# Tuning a nanobody against OsmC, one swap at a time

The target was osmotically inducible protein OsmC, from Bacteroidota.

Target sequence: MEQIIKVSAVTGTEPYATRVTAANHQLVLDEPATSGGKDLGATPSQTLCAALASCIGITLRMYANRKEWDTGDIAVEVELDRSGTTPVFTIGLSYSKPLSQEMVDRLQVIAGKCPVHKLLHHGNTFRYQ

Starting nanobody, numbered sequentially along the chain: QVQLQESGGGLVQAGESLRLSCAASGGTFSRYVMGWFRQAPGKEREFVASIGRFGAVIYAMDFVKGRFTISRDNSKNTLYLQMNSLKPEDTAVYYCAANRKYTSVANEELYDYWGQGTQVTVSS

Predicted starting complex, target first:
């Protein structure tokens, strides 16, 4: 398990396409036109939600494989509501195969154990160098 | 409670396309996970595709994926199924369905609301 994760991002002088590198992978983030961007990629907030959704999906796939449960496809939807004092993530989980209620309930518990979920749940320390 | 009405079915030649619509009324469409099912003559109703509240899609395996595209427009309270490269085996009555819960989306028993269906007939 990788204990230290490194990512770089470069925003040029033009609004607001930002090239992100994670190991040998690259993606572009941006803002929509209504925020002055060019809509060339997902926003940072959308990407945060995508990290959570994919972390849950991967964690559920690993767990279901260990249990030899046939879930079919696993779909994860994440809504982030920032309108109130405390932001709220709402998470929906769907499966393409029939599962018992006990399996569905167990998978919901396991979803909360994914690493990104844990990081978002706990307080974090930020340091500038 | 939500009421669903399909439209857009008809008779087409193999290789052609159709777009089905499902209009929702009487409820809050954006709160539902939506699905398409179909029933061919003499067969049990089968899952075609589902779409979550925020657009996550699941297709029945294999040759439905790539030919069919499920979508939704919450501002118009409408669910769509774009069907391309139609084949005679796609002949069926197509139903839209709605479910408030995230669950096993291929299990038709978990959908609370259903449309009346629209006939799609694909001739060779």
């Amino acid at each position: 398990m990788e204990q230290i994760i490194k990512v770089s991002a470069v925003t040029g002088t033009e609004p607001y396409a930002t090239r992100v590198t994670a190991a040998n992978h690259q993606l572009v983030l941006d803002e929509p036109a209504t925020s002055g961007g060019k809509d060339l990629g997902a926003t940072p907030s959308q990407t945060l939600c995508a990290a959570l959704a994919s972390c849950i999906g991967i964690t559920l796939r690993m767990y279901a494989n260990r249990k030899e449960w046939d879930t079919g496809d696993i779909a994860v939807e994440v809504e982030l509501d920032r309108s109130g004092t405390t932001p709220v993530f709402t998470i929906g989980l769907s499966y393409s195969k029939p599962l018992s209620q006990e399996m569905v309930d167990r998978l919901q518990v396991i979803a909360g154990k994914c690493p990104v979920h844990k990081l978002l749940h706990h307080g974090n320390t930020f340091r500038y160098q | 409670q939500v009421q669903l009405q399909e439209s857009g079915g008809g008779l087409v030649q193999a290789g052609e396309s159709l777009r089905l619509s499902c209009a929702a009324s009487g409820g809050t469409f954006s709160r539902y996970v939506m699905g398409w099912f179909r029933q061919a003559p003499g067969k049990e109703r089968e899952f075609v595709a589902s779409i979550g509240r925020f657009g996550a899609v699941i297709y029945a395996m294999d040759f439905v994926k790539g030919r069919f595209t499920i979508s939704r427009d919450n501002s118009k309270n409408t669910l769509y199924l774009q069907m391309n490269s139609l084949k005679p085996e796609d002949t069926a009555v197509y139903y839209c369905a709605a479910n408030r819960k995230y669950t096993s989306v291929a299990n038709e028993e978990l959908y609370d609301y259903w449309g009346q269906g629209t006939q799609v007939t694909v001739s060779s």

All structures and binding changes described here were predicted by computation, not observed in an experiment.

## 1. R to L at position 100

Once R was swapped for L at position 100, in the nanobody's CDR3 loop, the predicted interaction with OsmC was preserved. Neither residue made lasting contact with the target, which probably explains why losing the positive charge mattered so little. The starting design remained the template, the best design so far and the basis for the next mutant.

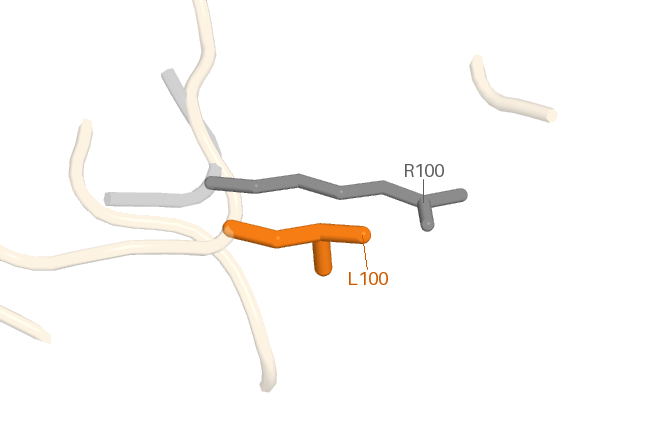
R to L at position 100, with the old side chain in gray and the new in orange; target residues, blue in close-ups, are too distant to appear here. Each close-up shows one of several predicted models, with close polar atoms joined by dashes; the description keeps to bonds found in a majority of the models.

## 2. A to Y at position 106

Here's my read on A to Y at position 106, in CDR3: a large predicted loss in affinity. A106 had only grazed the target's Y95 and S96, and with tyrosine there, the nanobody could not be placed reliably on OsmC. The ring may have been too bulky for the space, though there were no trustworthy contacts to confirm it.

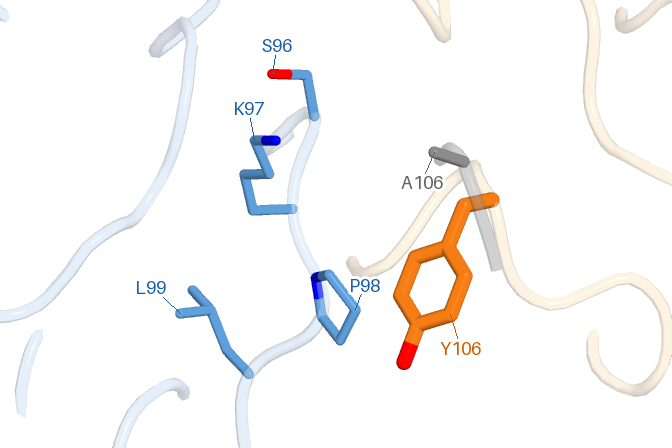
A to Y at position 106, beside target residues S96, K97, P98 and L99.

## 3. S to D at position 104

S to D at position 104, in CDR3, was evaluated for its effect on binding, and the prediction was unfavorable. The nanobody's S104 had rested against the target's P98 and hydrogen-bonded to the backbone of K97 and L99. Aspartate kept the P98 and L99 contacts but lost the bond to K97. A serine hydroxyl can donate a hydrogen bond and a charged aspartate side chain cannot, which may be why serine suited this target loop better.

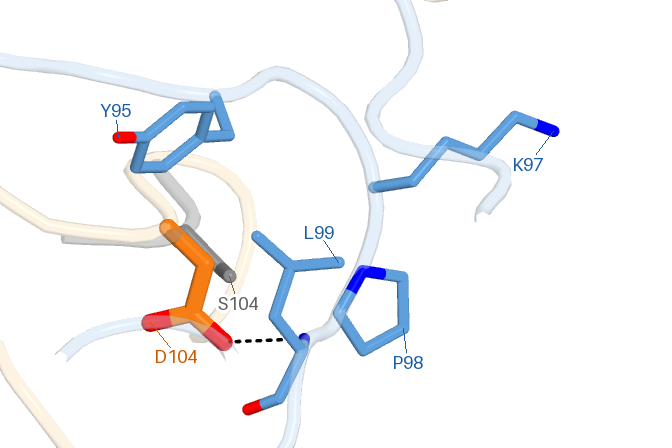
S to D at position 104, with target residues Y95, K97, P98 and L99.

## 4. T to L at position 103

When T to L at position 103 was introduced into the template's CDR3, predicted binding declined. T103 had paired backbone to backbone with the target's Y95. Leucine kept that bond, added a similar one to L93 and leaned on V104 in a target helix. The contacts looked richer, so they did not explain the loss.

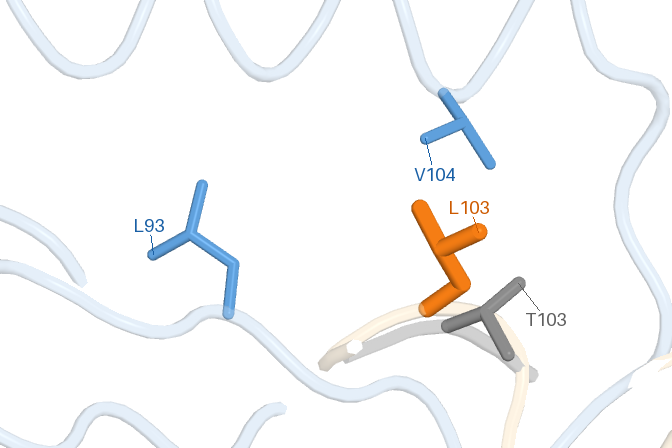
T to L at position 103, near target residues L93 and V104.

## 5. G to L at position 52

Once G became L at position 52, in CDR2, the modelled interaction was strengthened. Glycine had hardly reached the target's E77, whereas leucine settled against both E77 and S94. The nanobody's T103 also gained a backbone hydrogen bond to S94. The new side chain probably filled empty space over these target strands. This mutant became the template.

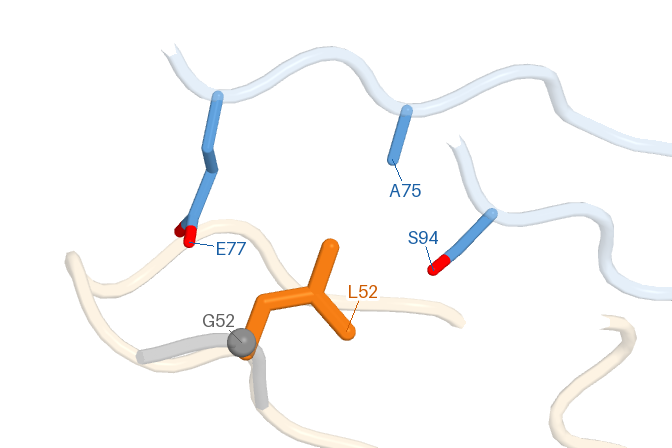
G to L at position 52, with target residues A75, E77 and S94.

## 6. Y to L at position 102

My read on Y to L at position 102, in CDR3, was an expected loss in affinity. Y102 had hydrogen-bonded to the target's E77 and lain against E77, G92 and L93. Leucine offered only a backbone hydrogen bond to S94.

The nanobody's G55 and A56 also let go of E77. A new salt bridge from its R53 to E77 did not compensate, nor did contacts from its A106 to the target's K97 and P98. Tyrosine may have helped hold E77 where CDR2 could grip it.

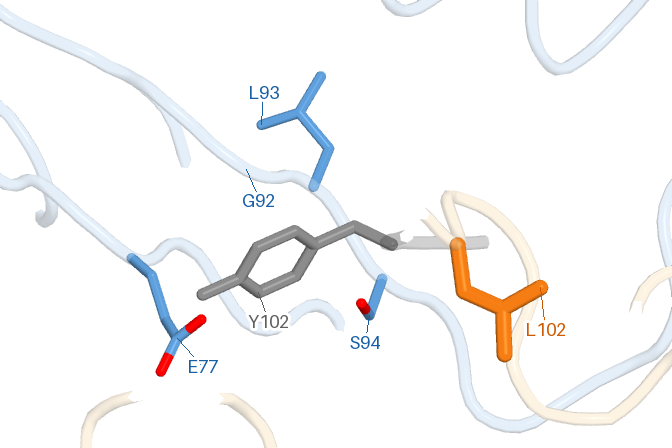
Y to L at position 102, among target residues E77, G92, L93 and S94.

## 7. R to W at position 53

R to W at position 53, in CDR2, was assessed for binding, and the computed call was neutral. Both residues bonded to the target's E77 through the backbone, so the side chain's identity seemed to matter little. The nanobody's R31 gained a salt bridge to the target's E79, and its A106 met K97, without evident benefit. The template kept R53.

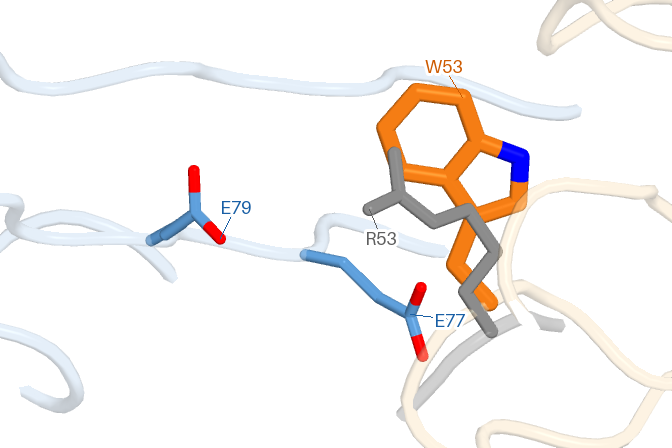
R to W at position 53, beside target residues E77 and E79.

## 8. A to G at position 106

When A to G at position 106 went into the template, predicted binding held steady. Alanine had brushed the target's Y95, S96 and P98, and glycine still brushed Y95 and S96. The methyl group apparently added little. Together with the tyrosine mutant, this suggested that being small was what mattered here. Alanine stayed.

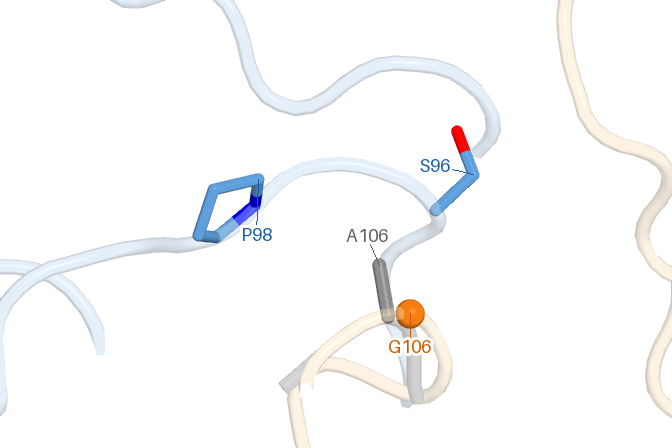
A to G at position 106, near target residues S96 and P98.

## 9. T to N at position 103

Once T to N was made at position 103, the predicted interaction grew stronger. Asparagine retained threonine's backbone hydrogen bonds to the target's S94 and Y95. It also paired with the backbone of L93 and reached the target's helix, touching V104 and hydrogen-bonding to Q101.

Leucine had reached L93 and V104 too, on an earlier template, and had fared worse. That pointed to the polar amide and the Q101 bond as the likely advantage. N103 joined L52 in the template.

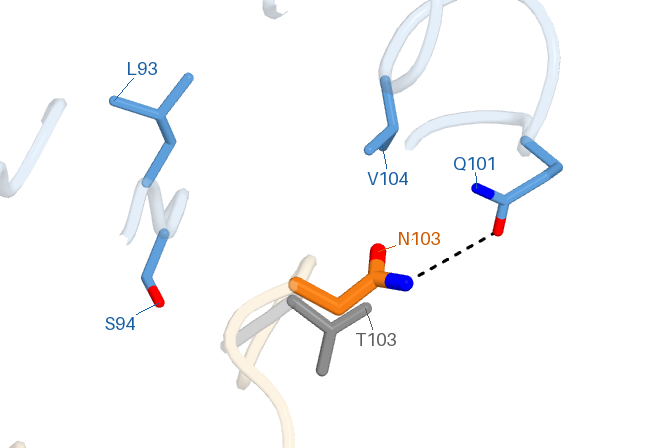
T to N at position 103, with target residues L93, S94, Q101 and V104.

## 10. N to Y at position 103

Here's how I read N to Y at position 103: a drop in predicted affinity. Tyrosine preserved the backbone pairing with the target's L93 and Y95 and the contact with its V104, but gave up the hydrogen bonds to S94 and Q101. Although tyrosine has a polar tip, its long, rigid side chain probably could not put that group where asparagine's amide had been.

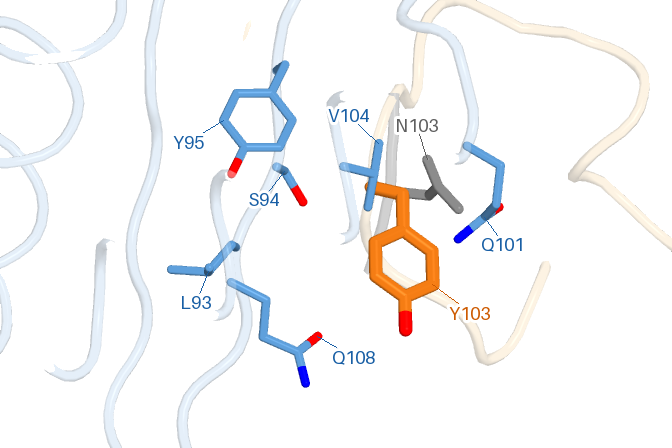
N to Y at position 103, among target residues L93, S94, Y95, Q101, V104 and Q108.

## 11. Y to M at position 102

Y to M at position 102 was evaluated next, and the predicted effect on binding was strongly unfavorable. Methionine still touched the target's E77 and G92, but tyrosine's hydrogen bond to E77 and its contact with L93 were gone. The nanobody's A56 again lost hold of E77. Neither leucine nor methionine could stand in for tyrosine, suggesting that the ring, the hydroxyl or both were needed.

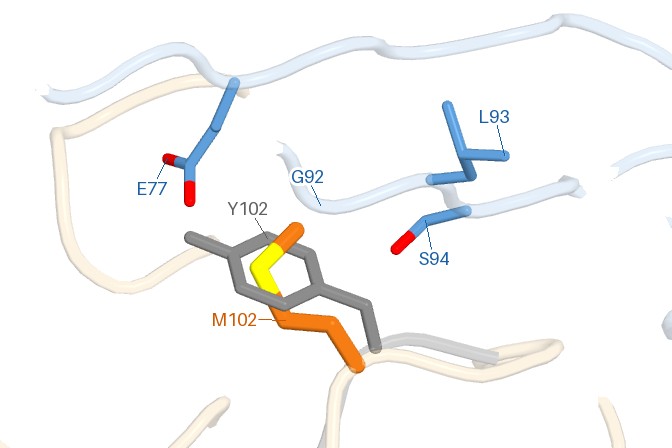
Y to M at position 102, with target residues E77, G92, L93 and S94.

## 12. F to Y at position 54

When F to Y at position 54 was introduced into CDR2, computed binding stayed about level. F54 had stretched across the target's E77, V78 and E79, with a backbone hydrogen bond to E77. Tyrosine kept most of this, trading the V78 contact for a hydrogen bond to E79, while the nanobody's A106 settled against the target's P98. The gains and losses may have cancelled out, and the template kept F54.

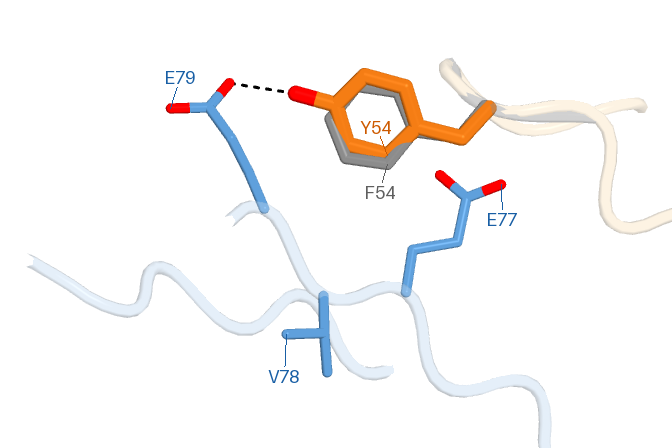
F to Y at position 54, alongside target residues E77, V78 and E79.

## 13. S to Y at position 104

Once S gave way to Y at position 104, the modelled interaction was undermined. Tyrosine lay along the target's S96, K97 and P98, and the nanobody's I58 picked up contact with Y95. However, serine's hydrogen bonds to the backbone of K97 and L99 disappeared. As with aspartate, the loss suggested that this target loop suited a small, well-placed hydroxyl.

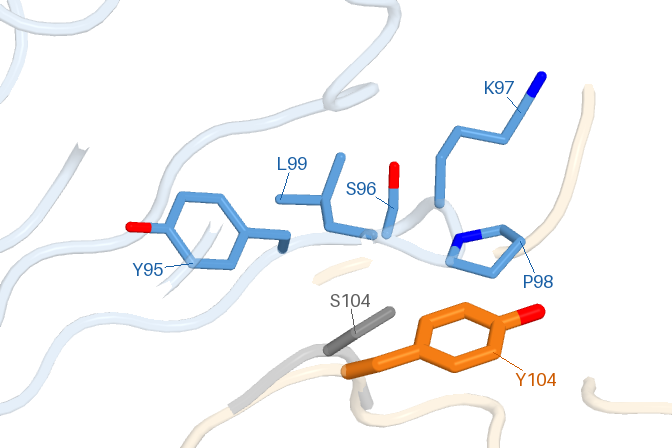
S to Y at position 104, beside target residues Y95 through L99.

## 14. F to T at position 54

My read on F to T at position 54 was a steep fall in expected affinity. Threonine kept the contacts with the target's E77 and even added a hydrogen bond to it, but no longer covered V78 or E79. The nanobody's R53, G55 and A56 all lost their backbone bonds to E77, although its A106 gained contact with P98. The aromatic ring had probably both covered the target strand and braced CDR2 around E77.

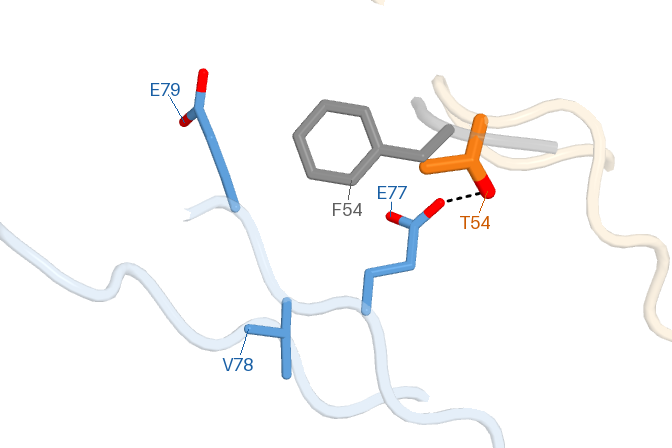
F to T at position 54, with target residues E77, V78 and E79.

## 15. F to S at position 54

F to S at position 54 was assessed for binding, and the computed verdict was sharply unfavorable. Where phenylalanine had spanned the target's E77 to E79, serine yielded no dependable bound arrangement, so its contacts could not be read. The result fitted the idea that this position needed a ring: tyrosine was tolerated, while the small polar residues were costly.

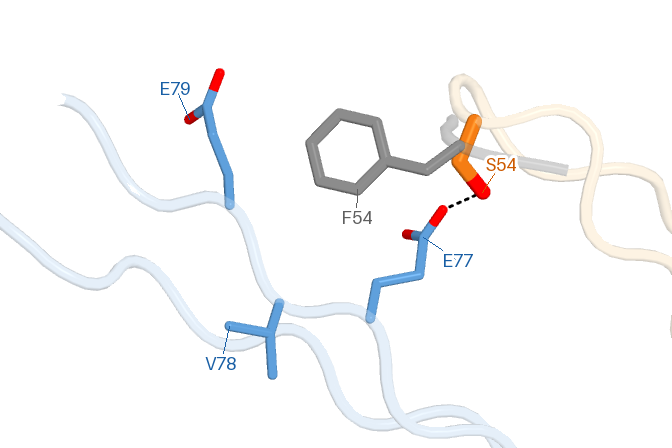
F to S at position 54, near target residues E77, V78 and E79.

## 16. I to L at position 58

When I to L at position 58, in CDR2, entered the template, predicted binding improved greatly. Isoleucine had sat against the target's A75, S94 and S96, and leucine extended that patch to D73 and Y95. Over in CDR3, A106 and N107 closed onto the target's P98, and N107 hydrogen-bonded to the backbone of L99.

Leucine is the same size as isoleucine but branches farther from the backbone. That shape may have let both nanobody loops seat more snugly. L58 was carried forward.

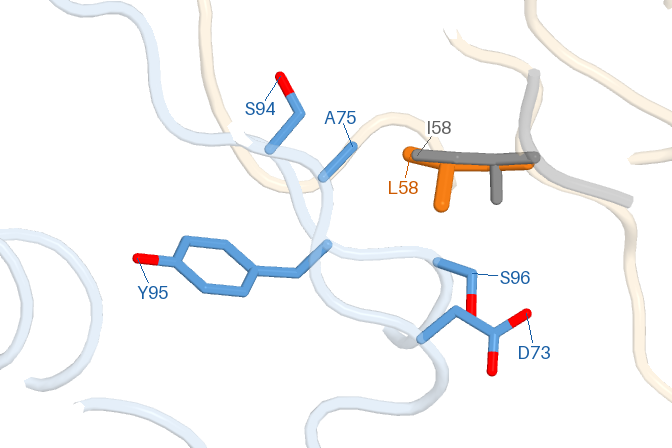
I to L at position 58, among target residues D73, A75, S94, Y95 and S96.

## 17. N to R at position 103

Once N was swapped for R at position 103, the predicted interaction was weakened. Only the backbone hydrogen bond to the target's S94 survived. The pairing with L93 and Y95 vanished, as did the contacts with Q101 and V104 on the target's helix. The long, charged side chain probably fitted poorly between strand and helix, and the template kept N103.

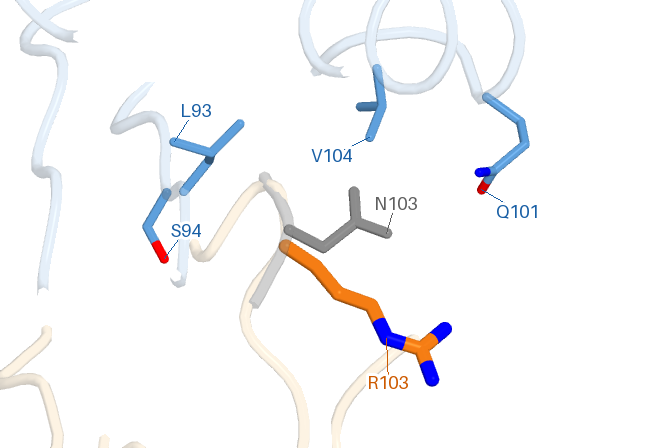
N to R at position 103, with target residues L93, S94, Q101 and V104.

## The final design

The best design combined G to L at position 52, I to L at position 58 and T to N at position 103. It was predicted to bind far better than the starting nanobody, and its interface was modelled with confidence.

Final sequence: QVQLQESGGGLVQAGESLRLSCAASGGTFSRYVMGWFRQAPGKEREFVASILRFGAVLYAMDFVKGRFTISRDNSKNTLYLQMNSLKPEDTAVYYCAANRKYNSVANEELYDYWGQGTQVTVSS

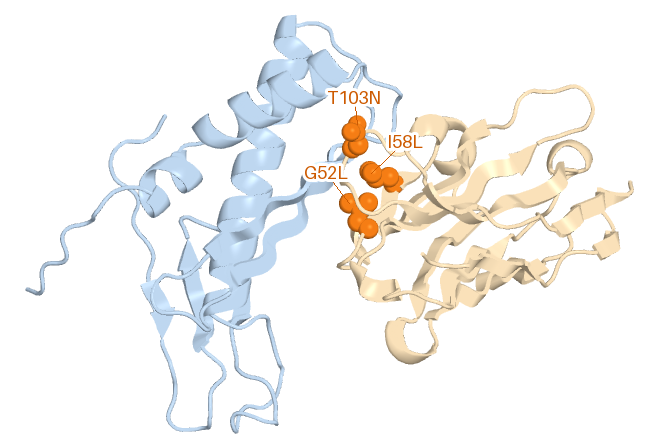
The whole final complex, with OsmC in pale blue, the nanobody in pale orange and the changed side chains L52, L58 and N103 as orange spheres.

## What OsmC wants from a binder

In CDR2, the predictions favored backbone hydrogen bonds from positions 53 to 56 to the target's E77, with an aromatic F or Y at 54 lying along that strand. Position 53 accepted either R or W. Leucine was preferred at 52 and 58, covering the target's surface around A75, E77 and S94.

In CDR3, they favored tyrosine at 102 to engage E77, and backbone pairing from positions 103 and 105 with the target strand carrying L93 and Y95. Compact polar side chains did best in the middle of this stretch: asparagine at 103 to reach the target's Q101, and serine at 104 to bond to the backbone of K97 and L99. Position 106 did best when small, beside N107 at the target's P98 loop.

The predictions argued against small polar residues at 54, nonaromatic replacements at 102, L, Y or R at 103, D or Y at 104, and a bulky ring at 106. They favored filling space with well-shaped side chains while keeping the existing hydrogen bonds intact.